A phenylalanine on a helix near the N-terminus of the bacterial ribonuclease VapC was the landmark of this site, with leucines from the starting nanobody's CDR3 resting against it. Around it lay a mix of hydrophobic and charged target residues, within reach of all three CDRs.

The target sequence was: MIVVDSSVWIDYFTGKNSPGVEKLDSLLGEELLAIGDLILVEVLQGFRADKDFRQARKLLLSLTVVNMLDTTIALKSAANFRTLRKKGITVRKTIDAIIATYCIENKITLLHSDKDFHPFHKYLKLKSAVAGT

The starting nanobody (VHH) was: EVQLVESGGGLVQPGGSLRLSCAASGFIFRNAFLSWVRQAPGKGLEWIGEIFPNGVTNYNPSLKSLVTISRDNSKNTLYLQMNSLRAEDTATYYCTAGRLRLGSEGPTPDYWGQGTTVTVSS

In silico complex, binder last:
Amino acid sequence: MIVVDSSVWIDYFTGKNSPGVEKLDSLLGEELLAIGDLILVEVLQGFRADKDFRQARKLLLSLTVVNMLDTTIALKSAANFRTLRKKGITVRKTIDAIIATYCIENKITLLHSDKDFHPFHKYLKLKSAVAGT
Amino acid sequence: EVQLVESGGGLVQPGGSLRLSCAASGFIFRNAFLSWVRQAPGKGLEWIGEIFPNGVTNYNPSLKSLVTISRDNSKNTLYLQMNSLRAEDTATYYCTAGRLRLGSEGPTPDYWGQGTTVTVSS
């Protein structure tokens, strides 16, 4: 199972050609893709036109949806944030720490194009679907 | 410039099958929402179905047993397979394309082909 981060979905819906989007294209219809509930928020809130929102919602809900946050993940996410801070790394967004921690704890590969995930790869065993990210 | 060009129409006998093609250019095909629509002579537009970028299809319930929509992103081509054709399936068949616009105030306009005519007659 591969979780696709909002960074790749945003590139996909803006028509940007990137390694993340190329990987997503190869997996659509061929692989079990998942989207987190927190990622649904980040992506869907960006659609201003009602028709685009409804069609994006239909597409994304056709995927496996996972619930990313519970008490266990909240506590482990906070611990991971503190571990990275002790290494001199400030995680800019709480939601990134939650997404990364969910994937680490469930041994799920994350497809992303956001450099903010690099410390989680380097220090905390987050798996990336695109090499070098 | 966006272009959609339907082909594969013509005369077919009742009970026959036909595959229509829609060749697309001028936009990113892989993330487009694509559809087929038809218009019988003297009638209004009838939605046939749609196919999403991930291959998920939705059909008009009255046509679901007769049609299959598919896409080939490597060829920028949308297909409509029609089976067990009847005289009432005589129509002009149009493909359409739309693309979602993140951050846009209004939706991207849908684009239409010029149509291909299918005649079902013995």
């Amino acid at each position: 199972m591969i979780v696709v981060d909002s960074s790749v979905w945003i590139d996909y819906f803006t028509g940007k050609n990137s390694p993340g989007v190329e990987k997503l294209d190869s997996l659509l219809g061929e692989e079990l893709l998942a989207i987190g509930d927190l990622i649904l928020v980040e992506v869907l809130q960006g659609f201003r036109a009602d028709k685009d929102f409804r069609q994006a919602r239909k597409l994304l809900l056709s995927l496996t949806v996972v619930n990313m946050l519970d008490t266990t993940i909240a506590l482990k996410s906070a611990a991971n944030f503190r571990t990275l801070r002790k290494k001199g790394i400030t995680v800019r967004k709480t939601i990134d720490a939650i997404i990364a921690t969910y994937c680490i704890e469930n041994k799920i590969t994350l497809l992303h194009s956001d450099k903010d995930f690099h410390p989680f790869h380097k220090y905390l065993k987050l798996k990336s679907a695109v090499a070098g990210t | 410039e966006v272009q959609l060009v339907e082909s594969g129409g013509g005369l077919v006998q009742p009970g026959g099958s036909l595959r229509l093609s829609c060749a697309a250019s001028g936009f990113i095909f892989r993330n487009a929402f694509l559809s087929w629509v038809r218009q019988a002579p003297g009638k209004g537009l009838e939605w046939i179905g749609e196919i999403f970028p991930n291959g998920v299809t939705n059909y008009n319930p009255s046509l679901k047993s007769l049609v299959t929509i598919s896409r080939d992103n490597s060829k920028n081509t949308l297909y409509l397979q029609m089976n067990s054709l009847r005289a009432e399936d005589t129509a002009t068949y149009y493909c359409t394309a739309g693309r979602l616009r993140l951050g846009s105030e209004g939706p991207t306009p849908d684009y239409w082909g010029q149509g291909t005519t299918v005649t079902v007659s013995s």

All the structures and binding outcomes here were computational estimates, and none was measured. Numbering runs sequentially along each chain, without an antibody scheme, and every mutation is in the binder.

## Trial 1: Phe52Trp

Phe52Trp enlarged a CDR2 ring that lay against the target's Lys58 and Leu59. The variant scored far below the starting design, which remained the running best. No reliable bound arrangement emerged, so one can only infer that the indole was too bulky for the space beside this helix.

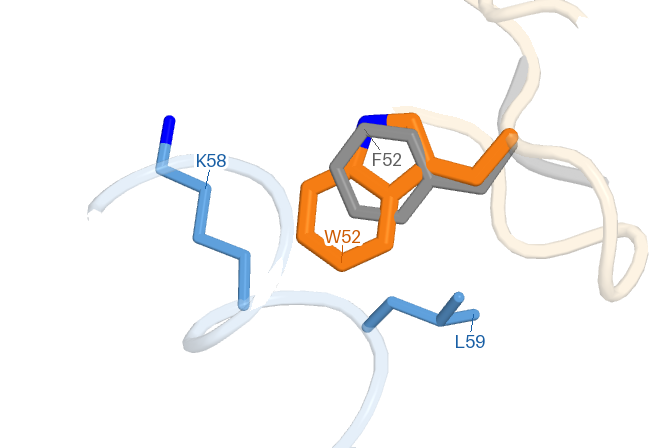
Phe52Trp is laid onto the earlier pose beside target Lys58 and Leu59, with the old side chain gray, the new one orange and target residues blue. The close-ups each come from a single predicted structure, whose polar contacts are dashed; some don't hold up in repeat predictions, and the text doesn't count them.

## Trial 2: Leu100Asp

In CDR3, Leu100Asp replaced a leucine nestled among the target's Phe13, Phe47, Asp52, Gln55 and Ala56. Computed binding went down sharply, and the mutation was dropped. The complex could not be modelled with confidence. Burying a carboxylate against aromatic rings probably cost too much, especially with the target's Asp52 close enough to repel it.

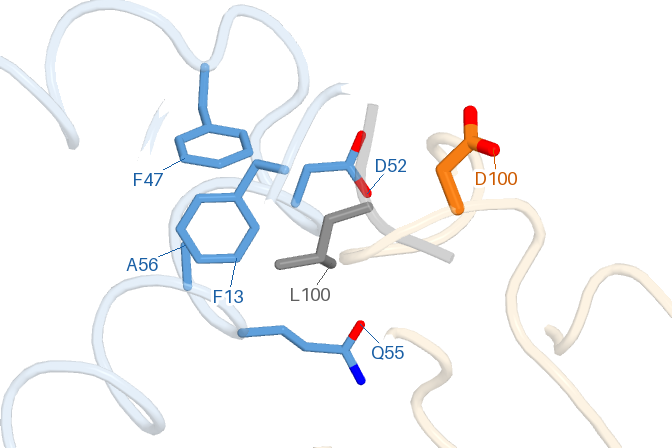
Leu100Asp is overlaid on the earlier pose among target Phe13, Phe47, Asp52, Gln55 and Ala56.

## Trial 3: Thr108Gly

Thr108Gly removed a CDR3 side chain that only grazed the target's Asp52. Predicted affinity was higher, making this the running best. The backbone of Gly108 now hydrogen-bonded to that aspartate. Glycine allows backbone angles that threonine disfavors, which may have let the loop settle closer.

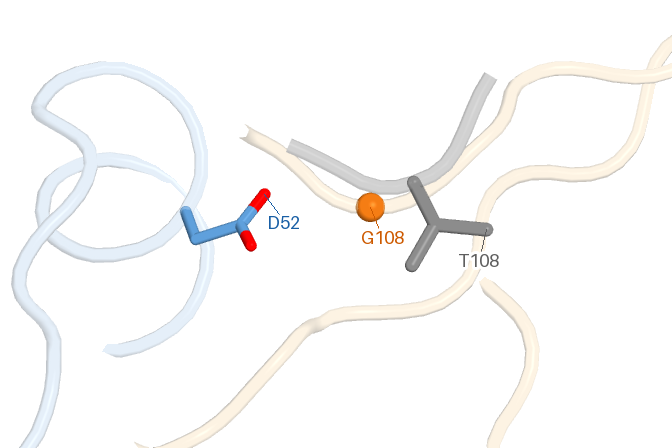
Thr108Gly is shown beside target Asp52.

## Trial 4: Arg30Trp/Phe33Leu/Phe52Val

Arg30Trp/Phe33Leu/Phe52Val altered CDR1 and CDR2 together. The binder's Arg30 had a salt bridge to target Asp25 and a hydrogen bond to target Asn17, while its Phe33 and Phe52 between them covered target Gln55, Lys58 and Leu59.

The combination scored far below the running best and was discarded. It gave no trustworthy pose. The lost charge and the smaller hydrophobic side chains were both plausible causes, but their effects could not be separated.

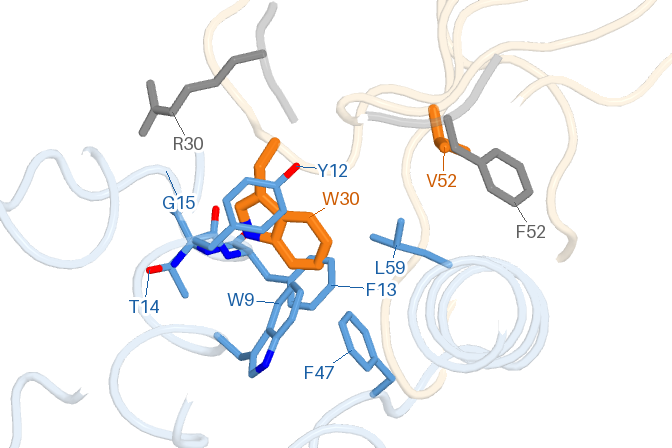
Arg30Trp/Phe52Val is laid onto the earlier pose, with target residues including Trp9, Tyr12, Phe13, Phe47 and Leu59.

## Trial 5: Arg30Gly

Arg30Gly, on its own, removed the CDR1 side chain that reached the target's Asn17 and Asp25. Predicted affinity was much lower, so the arginine stayed. Again the binder could not be placed with confidence. In this background no other binder residue paired with target Asp25, so the loop probably lost an anchor, and glycine may also have loosened it.

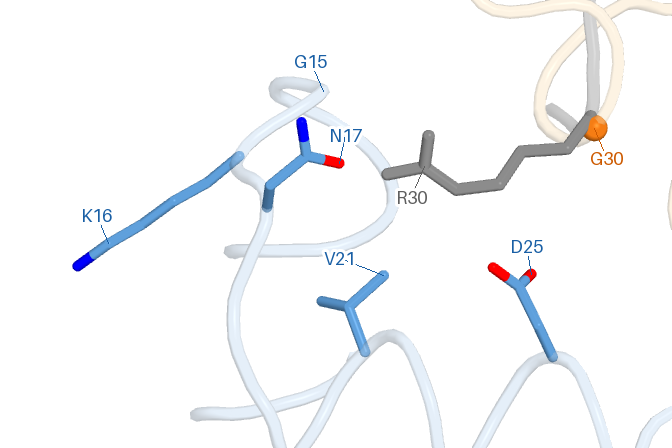
Arg30Gly is superimposed on the earlier pose near target Asn17, Val21 and Asp25.

## Trial 6: Asn31Arg

Next door in CDR1, Asn31Arg replaced a residue that touched the target's Tyr12 and hydrogen-bonded to its backbone. Computed binding went up by a large margin, and the mutation joined Thr108Gly in the running best.

Arg31 still lay against target Tyr12, but also formed a hydrogen bond with target Asn17 and a salt bridge with target Asp25. Over in CDR3, the binder's Leu102 gained packing and a backbone-to-backbone hydrogen bond with target Phe13. Arginine's length and charge likely suited this spot, since its stem could lie along a ring while its tip reached the acid.

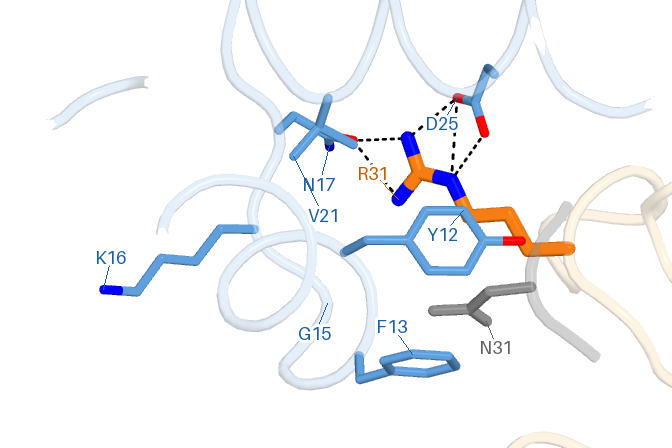
Asn31Arg is shown with target Tyr12, Phe13, Lys16, Asn17 and Asp25.

## Trial 7: Glu50Leu

Glu50Leu exchanged a CDR2 glutamate that was salt-bridged to the target's Lys58. This variant scored far below the running best and was not kept. Leu50 merely brushed target Gln55, so the binder apparently gave up a useful charge pair and got almost no packing in return.

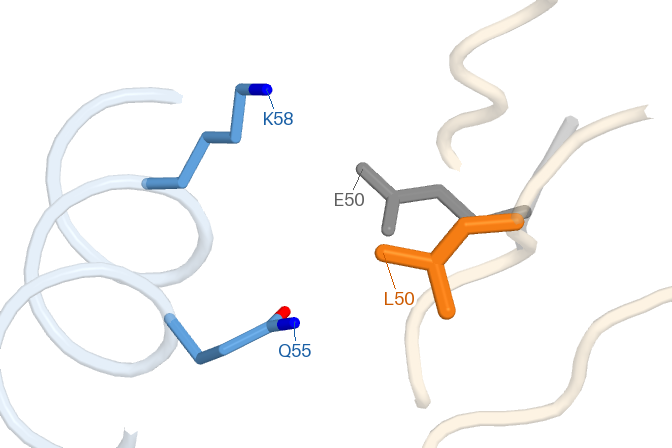
Glu50Leu is shown with target Gln55 and Lys58.

## Trial 8: Pro53Tyr/Asn54Ile/Leu102Phe

Pro53Tyr/Asn54Ile/Leu102Phe spanned CDR2 and CDR3. The binder's Pro53 had only skimmed target Tyr12, Leu28 and Leu59, and its Asn54 rested on those leucines while hydrogen-bonding to target Ser62. Its Leu102 sat in a pocket of target Ile10, Phe13, Thr14, Gly46 and Phe47.

Computed binding went down steeply, leaving the running best unchanged. The new side chains all found packing, but the hydrogen bonds to target Ser62 and the Phe13 backbone disappeared, and the binder's Phe33 came off target Leu59. Any of these losses might have contributed.

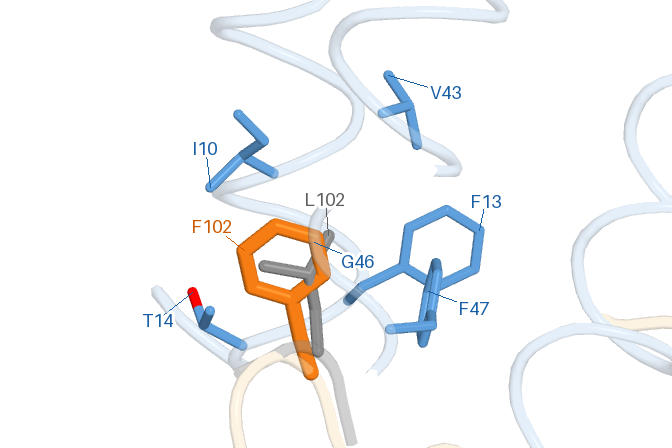
Leu102Phe is shown among target Ile10, Phe13, Thr14, Val43, Gly46 and Phe47.

## Trial 9: Phe52Leu/Arg99Val/Leu102Tyr

Before Phe52Leu/Arg99Val/Leu102Tyr, the binder's Phe52 touched target Gln55, Lys58 and Leu59. In CDR3, Arg99 made only glancing contact with target Tyr12, Gly15 and Asp52, and Leu102 occupied the pocket beside target Phe13. Predicted affinity was higher, and all three mutations were carried forward.

Leu52 held on to target Lys58 and Leu59, while Val99 had no lasting contact. Tyr102 kept most of the pocket packing and hydrogen-bonded to the backbone of target Val43, though the bond to Phe13 was gone. Elsewhere, the binder's Arg30 gained a hydrogen bond to target Asn17, its Arg31 bonded to the backbone of target Lys16, and its Glu50 settled against target Lys58. A fuller pocket and a better CDR2 fit may both have helped, but no mutation could be credited alone.

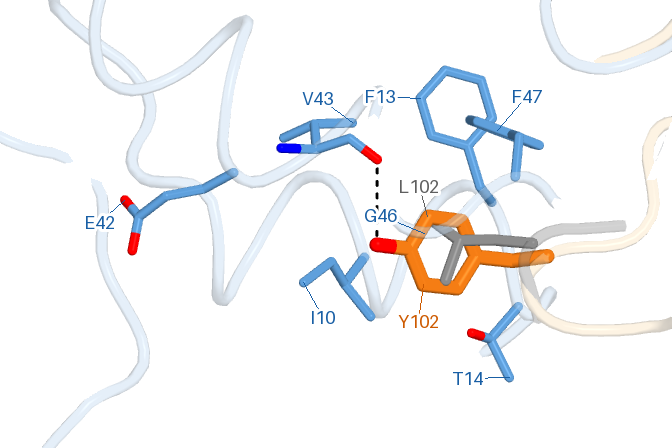
Leu102Tyr is shown with target Ile10, Phe13, Val43, Gly46 and Phe47.

## Trial 10: Tyr102Phe

Tyr102Phe took the hydroxyl off the CDR3 ring that filled the pocket and bonded to the backbone of target Val43. Computed binding hardly moved, and tyrosine was retained. Phe102 kept the same packing without the hydrogen bond, which suggested that the bond added little. It also made the CDR2 mutations the likelier culprits in trial 8, although the background differed.

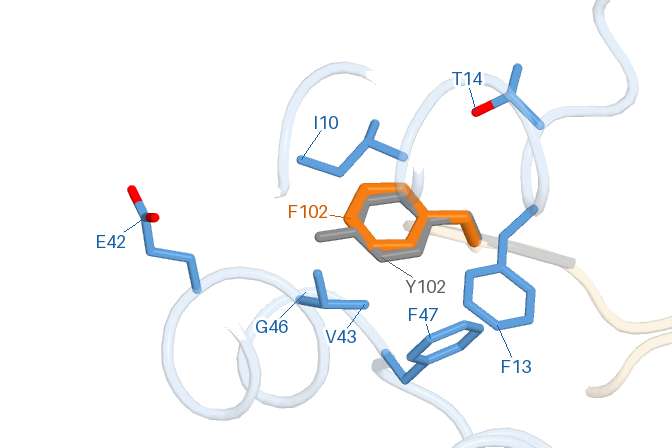
Tyr102Phe is shown with target Ile10, Phe13, Val43, Gly46 and Phe47.

## Trial 11: Phe33Tyr/Asn54Leu/Ser104Glu

Phe33Tyr/Asn54Leu/Ser104Glu touched every CDR. The binder's Phe33 had leaned on target Gln55 and Leu59, its Asn54 met target Leu28, Leu59 and Ser62, and its Ser104 was at the fringe of target Arg48 and Ala49. The variant scored below the running best and was set aside.

Tyr33 added a hydrogen bond to the backbone of target Gln55, and Glu104 stayed peripheral. Leu54 kept the packing but lost the bond to target Ser62. The binder's Arg30 and Glu50 also lost packing against their salt-bridge partners. The missing serine bond was one possible cause, though it was not isolated.

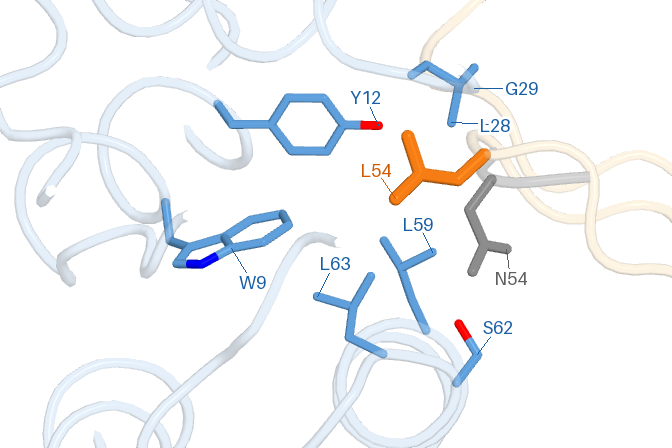
Asn54Leu is shown with target Tyr12, Leu28, Leu59, Ser62 and Leu63.

## Trial 12: Glu50Ser/Asn54Leu/Arg101Tyr

Glu50Ser/Asn54Leu/Arg101Tyr replaced the CDR2 partners of target Lys58 and Ser62, along with a CDR3 arginine whose backbone bonded to target Asp52. Predicted affinity was far lower, and none of the three was kept.

Tyr101 preserved the backbone bond. Leu54 extended its packing to target Leu63 but made no bond to Ser62, and Ser50 had no stable contact with the target. Given trial 7, the lost salt bridge was a likely contributor.

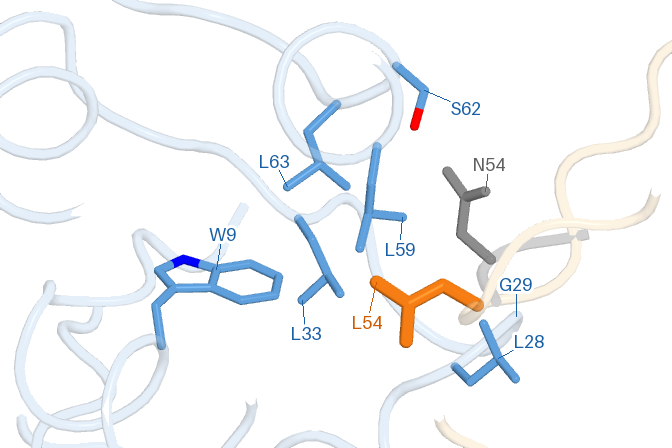
Asn54Leu is shown among target Trp9, Leu28, Leu59, Ser62 and Leu63.

## Trial 13: Phe33Met

Phe33Met put a flexible chain in place of the CDR1 ring lying on target Gln55 and Leu59. It scored about level with the running best, which kept phenylalanine. Met33 packed only against target Gln55. Meanwhile the binder's Asn54 gained contact with target Leu63, and its Leu100 lost contact with target Phe47. These shifts may have offset each other, and a ring did not seem essential here.

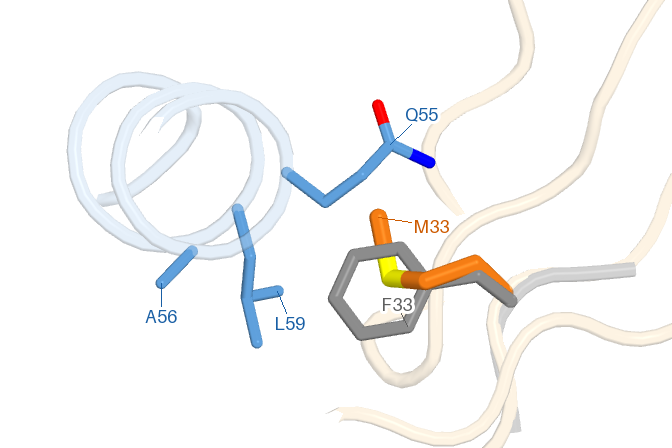
Phe33Met is shown beside target Gln55, Ala56 and Leu59.

## Trial 14: Glu105Ile

Glu105Ile changed a CDR3 glutamate that lay along the target's Arg48 and formed a salt bridge with it. Predicted affinity was essentially unchanged, and the running best stood. Ile105 kept the packing without the charge. This pair on a target loop may have been exposed to water, where salt bridges often contribute little.

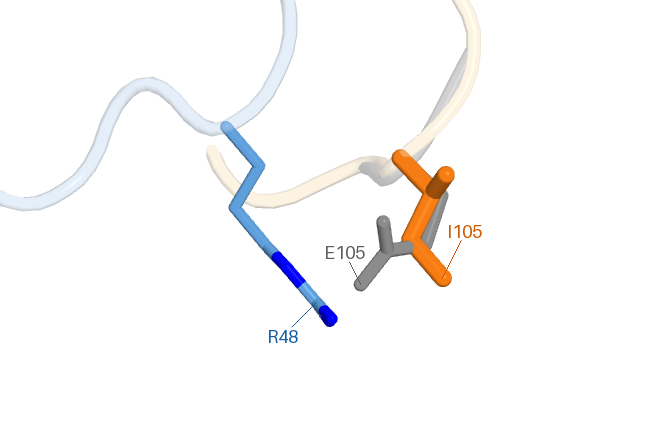
Glu105Ile is shown next to target Arg48.

## Trial 15: Arg30Ser/Phe33Met/Gly106Leu

Arg30Ser/Phe33Met/Gly106Leu replaced the arginine bonded to target Asn17 and Asp25, the ring on target Gln55 and Leu59, and a CDR3 glycine that just reached target Ala49. Computed binding stayed about the same, and the set was not adopted.

Ser30 and Leu106 made only faint contacts, and Met33 again rested on target Gln55. Unlike in trial 5, the binder now had Arg31 to engage target Asn17 and Asp25, which probably made its Arg30 dispensable. Serine may also have disturbed the loop less than glycine did.

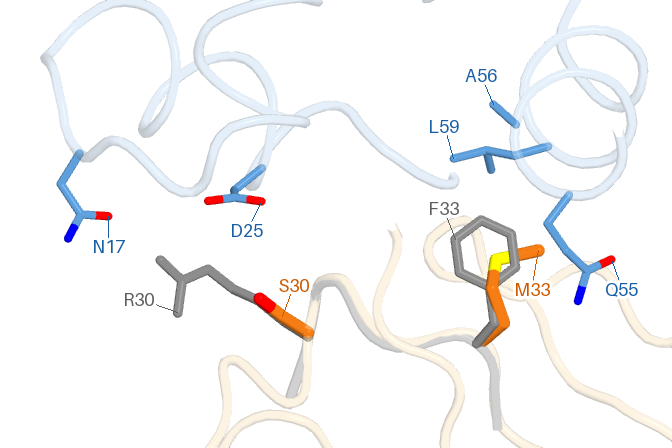
Arg30Ser/Phe33Met is shown with target Asn17, Asp25, Gln55, Ala56 and Leu59.

## Trial 16: Ser104Asn

Ser104Asn enlarged a CDR3 residue in marginal contact with the target's Arg48 and Ala49. Predicted affinity was much the same, so serine remained. Asn104 only grazed target Arg48. The binder's Glu105 lost its packing and salt bridge with that arginine, while its Asp110 gained packing on target Lys51. As in trial 14, the bridge to the arginine seemed to matter little.

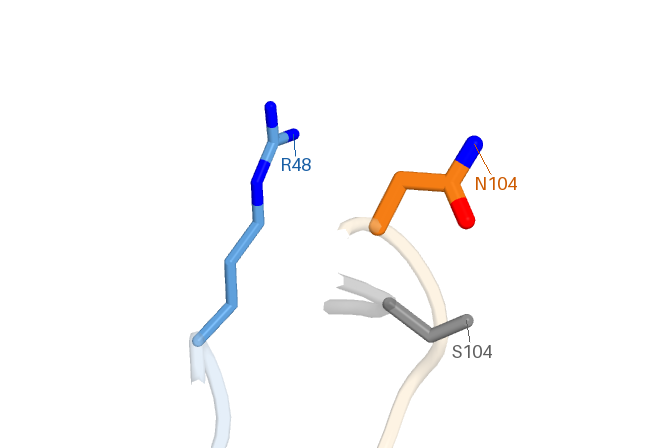
Ser104Asn is shown near target Arg48.

## The overall best and what the target wanted

The best design was the one from trial 9, carrying Asn31Arg/Phe52Leu/Arg99Val/Leu102Tyr/Thr108Gly. Its predicted affinity was far higher than the starting nanobody's, and its interface was modelled with confidence.

Its sequence was: EVQLVESGGGLVQPGGSLRLSCAASGFIFRRAFLSWVRQAPGKGLEWIGEILPNGVTNYNPSLKSLVTISRDNSKNTLYLQMNSLRAEDTATYYCTAGVLRYGSEGPGPDYWGQGTTVTVSS

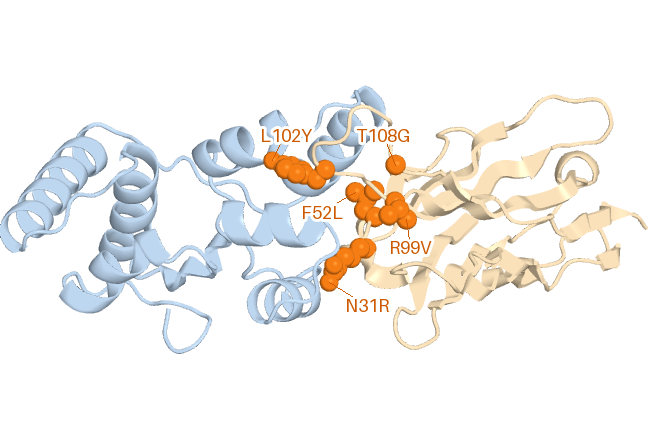
The whole final complex is shown with the target pale blue, the binder pale orange and the side chains that differ from the start as orange spheres.

The predictions favored a hydrophobic CDR3 core against the target's Phe13 and Phe47, with leucine at binder position 100 and tyrosine or phenylalanine about equally suited to 102. Glycine at binder position 108 was preferred to threonine. Around that core they favored specific charge pairs, namely binder Arg31 with target Asp25 and binder Glu50 with target Lys58. Leucine or phenylalanine fitted binder position 52, and phenylalanine or methionine fitted 33. Asparagine at binder position 54, bonded to target Ser62, looked worth keeping, although it was only ever replaced alongside other mutations.

Binder positions 104 and 105 tolerated the single mutations tried, and position 30 accepted serine in a variant that had Arg31. The predictions argued against an acid at binder position 100, tryptophan at 52, and leaving the target's Asp25 or Lys58 without an oppositely charged partner.